# Substitutions in a minibinder against ATP synthase subunit delta

The target was the F0F1 ATP synthase subunit delta from Cerasicoccus.

Target sequence: MAKDKQLKDFAKKLVTLSLDEDGQASSDRVSAVLEALAQEPPSNYKQLLKQYAHYLEVEIARGTAKVEFAGPLGANQLAEIEQKFTKEYNRKIVATTEENPKLIAGVRVTVGDDVYDASVATRLAQLELNVT

Starting binder sequence: MSKKARKRAKEQRLVRLMLIALKEALKEADSPDEMIELYYQKLLEAVKGEPELSKIIEKELEEWRKRREERKQ

Co-folded model of the target and the binder:
Amino acid sequence: MAKDKQLKDFAKKLVTLSLDEDGQASSDRVSAVLEALAQEPPSNYKQLLKQYAHYLEVEIARGTAKVEFAGPLGANQLAEIEQKFTKEYNRKIVATTEENPKLIAGVRVTVGDDVYDASVATRLAQLELNVT
Amino acid sequence: MSKKARKRAKEQRLVRLMLIALKEALKEADSPDEMIELYYQKLLEAVKGEPELSKIIEKELEEWRKRREERKQ
């Protein structure tokens, strides 16, 4: 129990070292963390690095807006989405895009665990519920 | 999209590839040095169609191998 908490705390510190001033992961810092651990490896280095990878993925997701779309999606709309969520979360948010035809039209934005759905598919589903 | 937004997207994509490579290397490696070697090899395979990234990662791998050899001496 104390060793598990120490492992998790150490992994979280390594994640902090991997982030820049905007809270975005830096490839140079990630490489430095891995090489430092290989030079002086703790006996539990595999468990430590598995936890590190998990926590870093969570931090990347917190700084990323996954924009699923169907139909047209312009560069201005992406910039507006990034600015909106940067203000909303009070941290730098970087958008990535993925086409999803099941939305019919519009967008669904995921930031960490938060989902913001402005698609036609969701609007139709809401209308069906209200009619019944 | 601005040049800054494209640069940030490329950095974020690279870090995601690095984490995939790390998780795959952890499954196969029997030592910390082998883990780093496998990590770089898997990362190079992932970016082989991108010459700028490949050159950067190849340089990092060469520098790692030199430091590893110095530790053995």

All structures and binding effects described here were predicted by computation, and none was measured in an experiment.

1. The first round put lysine in place of Arg67, a binder residue in helix 3 that formed a salt bridge with target Glu35. Predicted affinity was about the same, and the starting sequence remained the working design. Lysine hardly reached Glu35, suggesting that this bridge contributed little.

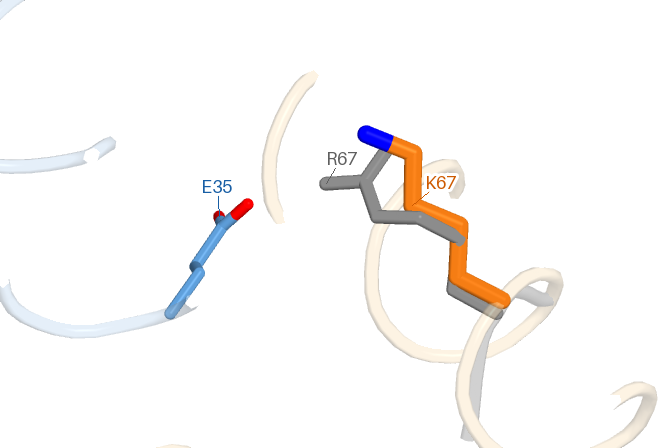
Lysine in place of Arg67 beside target Glu35, with the old side chain gray, the new one orange and the target blue. Each close-up shows one of several predicted models, with close polar atoms joined by dashes; the description keeps to bonds found in a majority of the models.

2. Histidine was tried in place of Gln12 in helix 1, which hydrogen-bonded to target Gln24. The calculation favored the substitution, and this became the working design. Histidine hydrogen-bonded to target Thr64 and packed against Thr64 and Val94. Its ring probably suited this patch by combining a polar group with a flat packing surface.

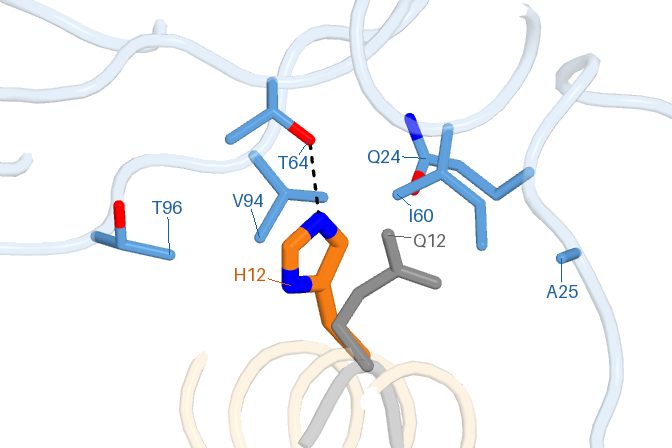
Histidine in place of Gln12, with target Gln24, Thr64 and Val94.

3. Helix 1 received asparagine in place of Arg8, aspartate in place of Glu11 and isoleucine in place of Val15. On the target, Arg8 had bridged to Asp20 and Asp22 beside Lys92, Glu11 had hydrogen-bonded to Ser27, and Val15 had touched Ala25 and Ser27. Predicted affinity was lower. Asn8 lost the bridges and Asp11 the bond to the Ser27 backbone. Ile15 reached more target residues, but binder His12 left target Thr64 and Val94, a possible cost that could not be assigned to one substitution.

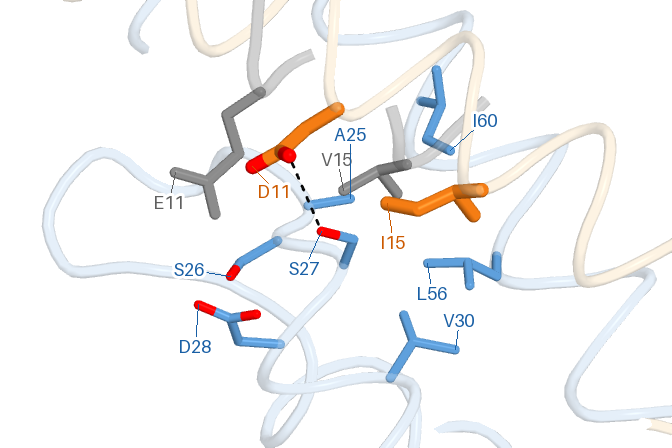
Isoleucine in place of Val15 and aspartate in place of Glu11, with target Ala25, Ser27 and Ile60.

4. Leucine in place of Arg8 was the sole substitution, again at the partner of target Asp20 and Asp22. The calculation showed no clear preference, so arginine stayed. Leucine lay against target Lys92 and Val94, where nonpolar contact and relief of charge repulsion may have offset the lost salt bridges.

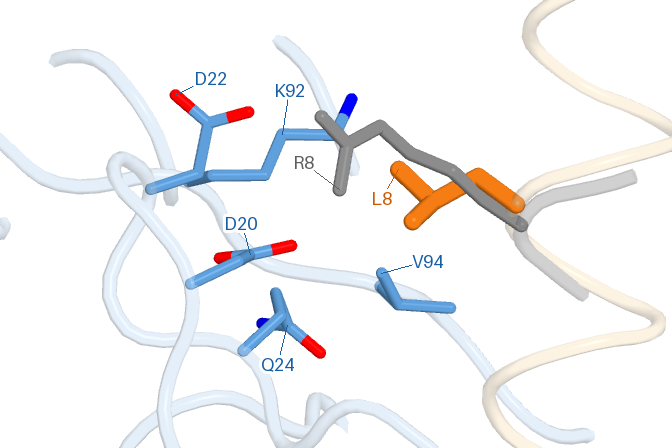
Leucine in place of Arg8, with target Asp20, Asp22, Lys92 and Val94.

5. In the loop after helix 1, leucine went in place of binder Ser31, which made a backbone hydrogen bond with target Tyr45. This was strongly disfavored by the calculation. No reliable binding arrangement emerged, so contacts could not explain the result. A small polar residue may have been needed to shape the turn into helix 2.

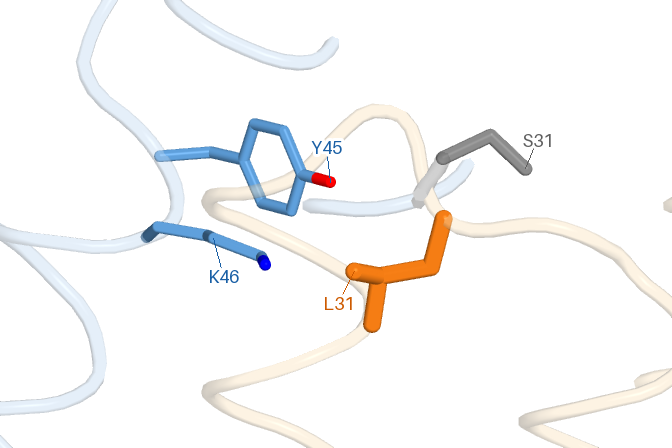
Leucine in place of binder Ser31, overlaid on the earlier design's pose near target Tyr45 and Lys46.

6. This round put arginine in place of Ala5, threonine in place of Ile20 and glutamate in place of Lys27, all helix 1 positions without lasting target contact. Predicted affinity hardly moved, and the set was not kept. Arg5 touched target Ala79 and bridged to Glu82, Thr20 stayed clear, and Glu27 grazed target Lys50. The bridge was perhaps worth little, or was offset by the other substitutions.

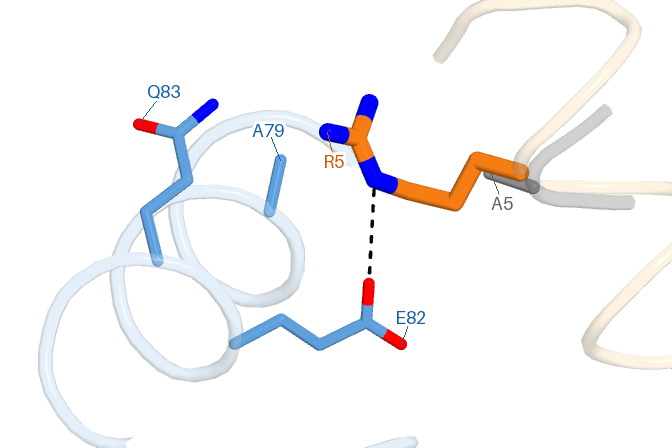
Arginine in place of Ala5, with target Ala79, Glu82 and Gln83.

7. Isoleucine went in place of both Arg8 and loop residue Ala29, with valine in place of Pro32 in helix 2. Arg8 had paired with the target aspartates, Ala29 had made a backbone hydrogen bond with target Lys46, and Pro32 had rested on target Ala38, Pro41 and Tyr45. The calculation disfavored the combination. Val32 kept proline's contacts, but the Arg8 bridges disappeared, as did the backbone bonds from binder positions 26 and 29 to Lys46. Disturbance around the loop was a plausible cause.

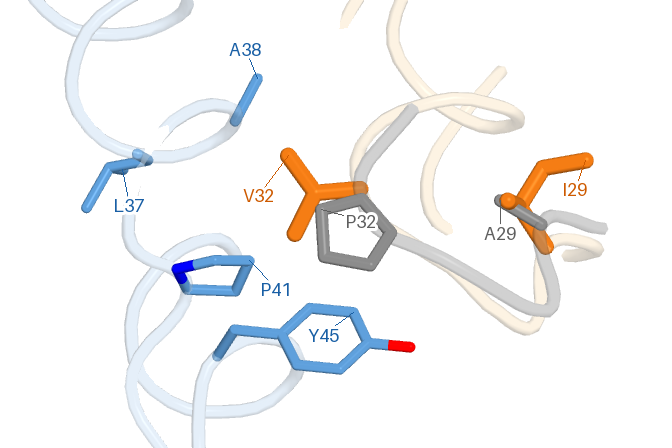
Valine in place of Pro32 and isoleucine in place of Ala29, with target Leu37, Ala38, Pro41 and Tyr45.

8. Glutamine in place of Arg8 accompanied alanine in place of Leu22 in helix 1 and glutamate in place of Tyr39 in helix 2. Arg8 had bridged to the target aspartates, while Leu22 and Tyr39 had both covered target Leu34, with Leu22 also meeting Tyr52. Predicted affinity was much lower. Gln8 lay against target Gln24 and Val94, but Ala22 and Glu39 scarcely reached the target. Uncovering the hydrophobic Leu34 patch was the likeliest cost.

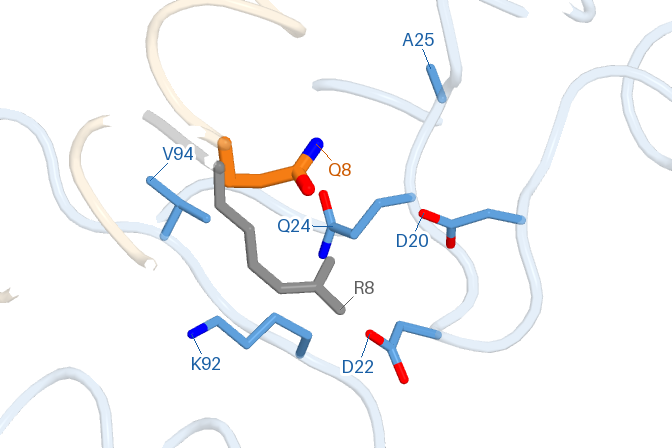
Glutamine in place of Arg8, with target Asp20, Asp22, Gln24 and Val94.

9. The binder took glutamate in place of Lys23, isoleucine in place of Leu26 and, in helix 3, lysine in place of Glu60. On the target, Lys23 had bridged to Glu57, Leu26 had lain against Lys46, Leu49 and Lys50, and Glu60 had sat near the like-charged Asp28. Predicted affinity was essentially unchanged, and the working design stood. Ile26 preserved leucine's contacts. Glu23 now faced a like charge while Lys60 bridged to Asp28, so these effects may have cancelled.

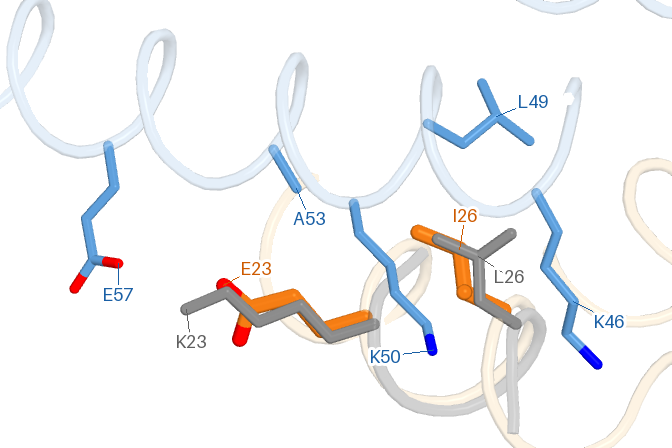
Isoleucine in place of Leu26 and glutamate in place of Lys23, with target Lys46, Leu49, Lys50 and Glu57.

10. Next came serine in place of Glu11, arginine in place of Tyr40 in helix 2 and proline in place of Glu60. Glu11 and Tyr40 had hydrogen-bonded to target Ser27 and Glu35, respectively, and Glu60 had neighbored target Asp28. The set was neither favored nor disfavored by the calculation and was not kept. Ser11 still bonded to the Ser27 backbone, while Arg40 and Pro60 made no persistent contact, suggesting that the Tyr40 bond was dispensable or compensated.

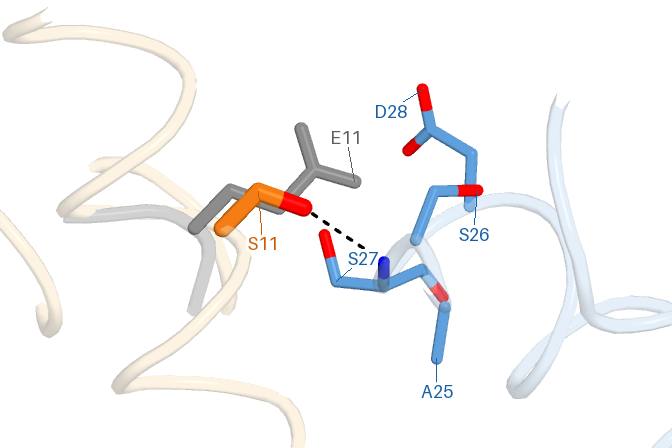
Serine in place of Glu11, with target Ser26, Ser27 and Asp28.

11. Methionine was tested in place of Arg8, which sat among target Asp20, Asp22 and Lys92. Predicted affinity stayed level, and arginine was retained. Methionine touched only Lys92. As with leucine, this implied that arginine's salt bridges brought little net benefit so near another positive charge.

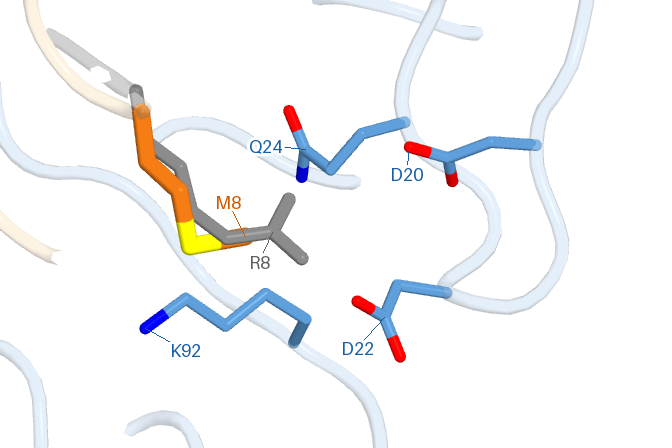
Methionine in place of Arg8, with target Asp20, Asp22 and Lys92.

12. Helix 1 took valine in place of Glu11, histidine in place of Met18 and arginine in place of Leu19. Their target partners had been Ser27 for Glu11, Ser27 and Val30 for Met18, and Ala53 and Glu57 for Leu19. The calculation heavily disfavored this variant. The binder shifted, losing the Ser27 hydrogen bonds and the Val30 contact, although Arg19 bridged to Glu57. Polar groups probably fitted poorly along this largely hydrophobic face.

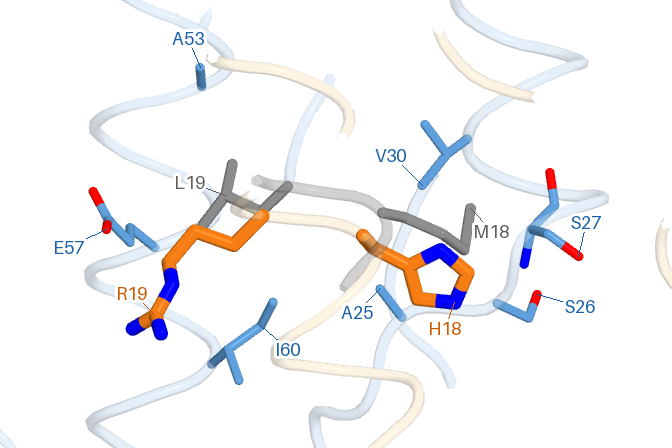
Histidine in place of Met18 and arginine in place of Leu19, with target Ser27, Val30, Ala53 and Glu57.

13. Phenylalanine went in place of Val15, which nestled against target Ala25 and Ser27. Predicted affinity was far lower. The ring reached target Val30, Leu56 and Ile60, but binder Glu11 lost all its contact with Ser27. The added bulk probably displaced neighboring interactions, as isoleucine may have done in round 3.

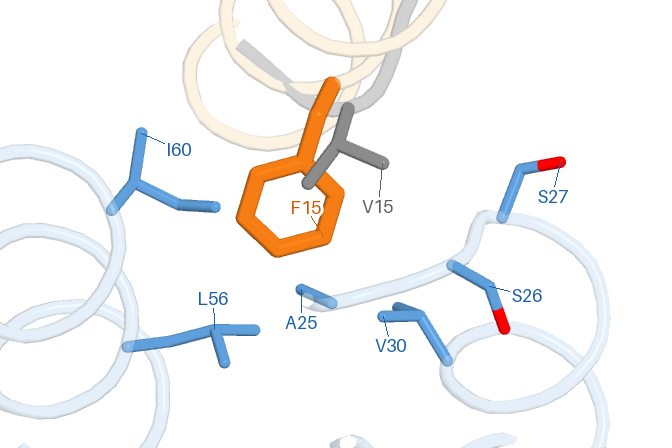
Phenylalanine in place of Val15, with target Ala25, Ser27, Val30, Leu56 and Ile60.

14. This round combined aspartate in place of Leu14, glutamine in place of Leu19 and alanine in place of Tyr39. On the target, Leu14 had touched Ser27, Leu19 had met Ala53 and Glu57, and Tyr39 had covered Leu34. The combination was strongly disfavored by the calculation, which could not place the binder with confidence. Loss of hydrophobic packing was a reasonable explanation, though each substitution's share was unknown.

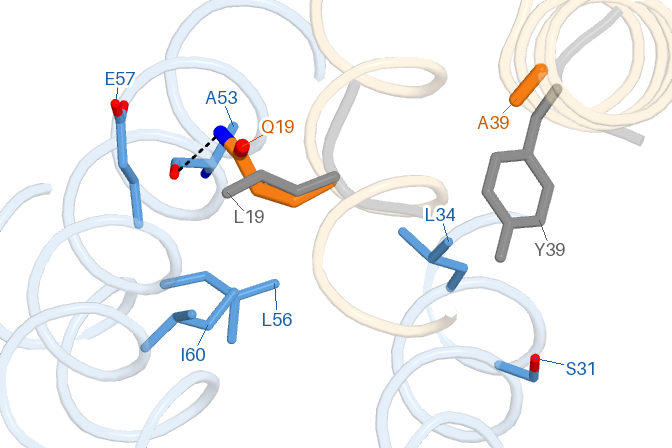
Glutamine in place of Leu19 and alanine in place of Tyr39, with target Leu34, Ala53 and Glu57.

15. Arginine in place of Leu19, opposite target Ala53 and Glu57, was now tested alone. Much lower predicted affinity resulted, with no dependable model of the complex. This substitution was therefore enough for a large loss without its companions from round 12, presumably because a long, charged side chain could not replace leucine's close packing.

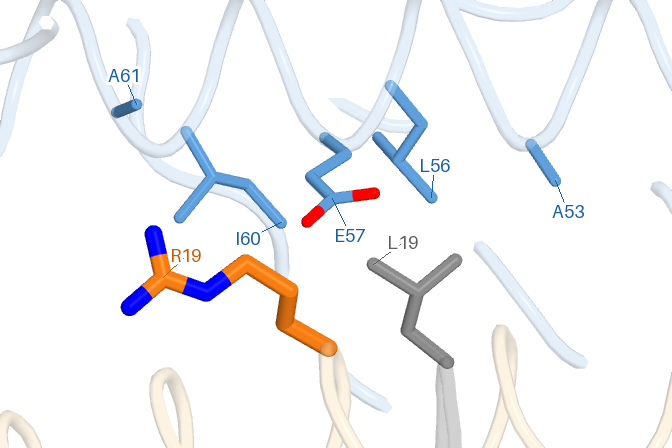
Arginine in place of Leu19, with target Ala53, Leu56, Glu57 and Ile60.

16. Late helix 1 and its loop received alanine in place of Lys23, proline in place of Leu26 and glycine in place of Asp30. On the target, Lys23 had paired with Glu57, Leu26 had contacted Lys46, Leu49 and Lys50, and Asp30 had brushed Tyr45. Predicted affinity fell sharply. The Glu57 bridge and Lys50 contact vanished, while Gly30 still brushed Tyr45. Proline, which lacks a backbone amide hydrogen, may also have destabilized the helix.

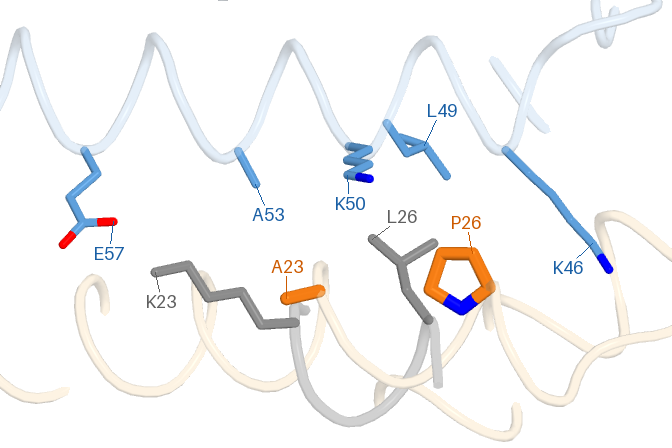
Proline in place of Leu26 and alanine in place of Lys23, with target Lys46, Leu49, Lys50 and Glu57.

17. Tryptophan in place of Arg8 came with isoleucine in place of His12 and leucine in place of Pro32. The old residues had met, respectively, the target aspartates, target Thr64 and Val94, and the patch around target Pro41. The calculation found little difference, leaving the working design as it was. Ile12 lost the Thr64 bond, while Trp8 spread over target Asp22, Gln24, Lys92 and Val94, and Leu32 added target Leu37. Broader packing may have made up for the missing bond.

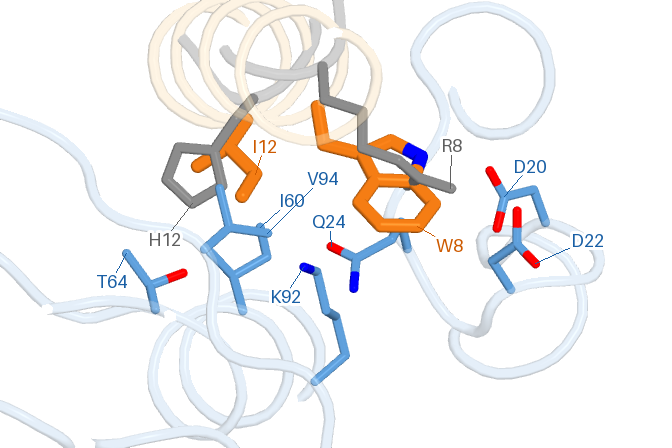
Tryptophan in place of Arg8 and isoleucine in place of His12, with target Asp22, Thr64, Lys92 and Val94.

18. Arginine in place of Ala5 returned, with valine in place of Ile36 in helix 2 and glutamate in place of loop residue Gly49. Only Ile36 had made steady contact, with target Leu34 and Ala38. Predicted affinity was higher, and this became the working design. Arg5 bridged to target Glu82, Val36 lay against target Glu35, and Glu49 stayed off the interface. Binder Leu22 also reached target Ala53, and binder Tyr39 hydrogen-bonded to target Ser31. The helices may have settled more snugly, but no single substitution could be credited, especially as the Arg5 bridge had appeared without a gain in round 6.

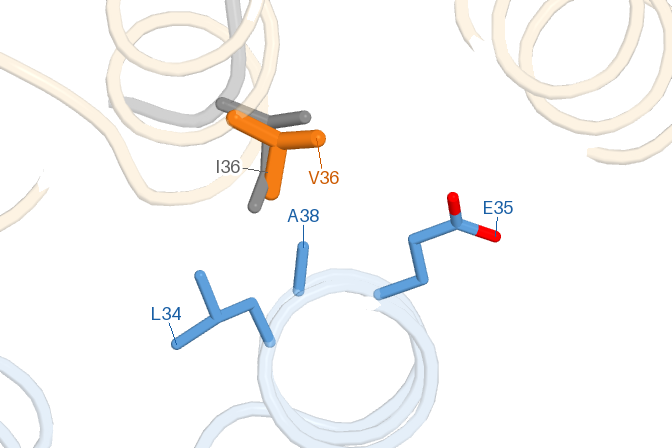
Valine in place of Ile36, with target Leu34, Glu35 and Ala38.

The round 18 design was the best overall, with higher predicted affinity than the start and a confidently modelled interface. It carried His12 from round 2, together with Arg5, Val36 and Glu49.

Final binder sequence: MSKKRRKRAKEHRLVRLMLIALKEALKEADSPDEMVELYYQKLLEAVKEEPELSKIIEKELEEWRKRREERKQ

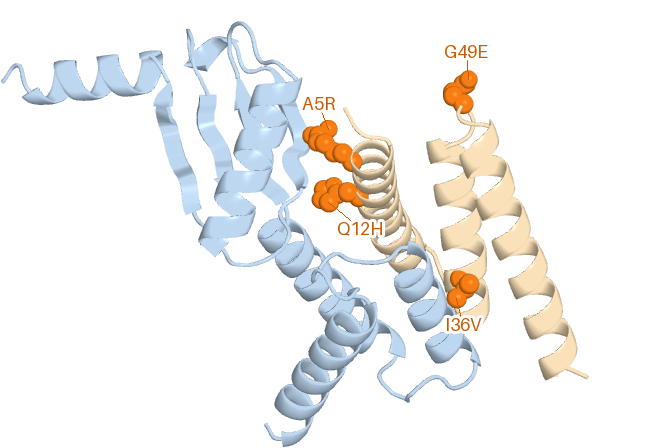
The final complex, with the target pale blue, the binder pale orange and side chains that differ from the start as orange spheres.

For this target, the predictions favored a hydrophobic binder face: Leu19 against target Ala53, compact Val15 beside target Ala25 and Ser27, and, judging from combined substitutions, Leu22 and Tyr39 over target Leu34 and leucine or isoleucine at position 26 against target Leu49. Around that face they favored His12 at target Thr64 and Val94, serine at binder position 31, and apparently a hydrogen bond from position 11 to the target Ser27 backbone. Arg5, Val36 and Glu49 were favored as a set, while binder positions 8 and 67 tolerated losing their salt bridges.

The clearest things to avoid in the binder were arginine at 19, phenylalanine at 15 and leucine at 31. Combinations that stripped hydrophobic packing or put proline at 26 were also strongly disfavored by the calculation.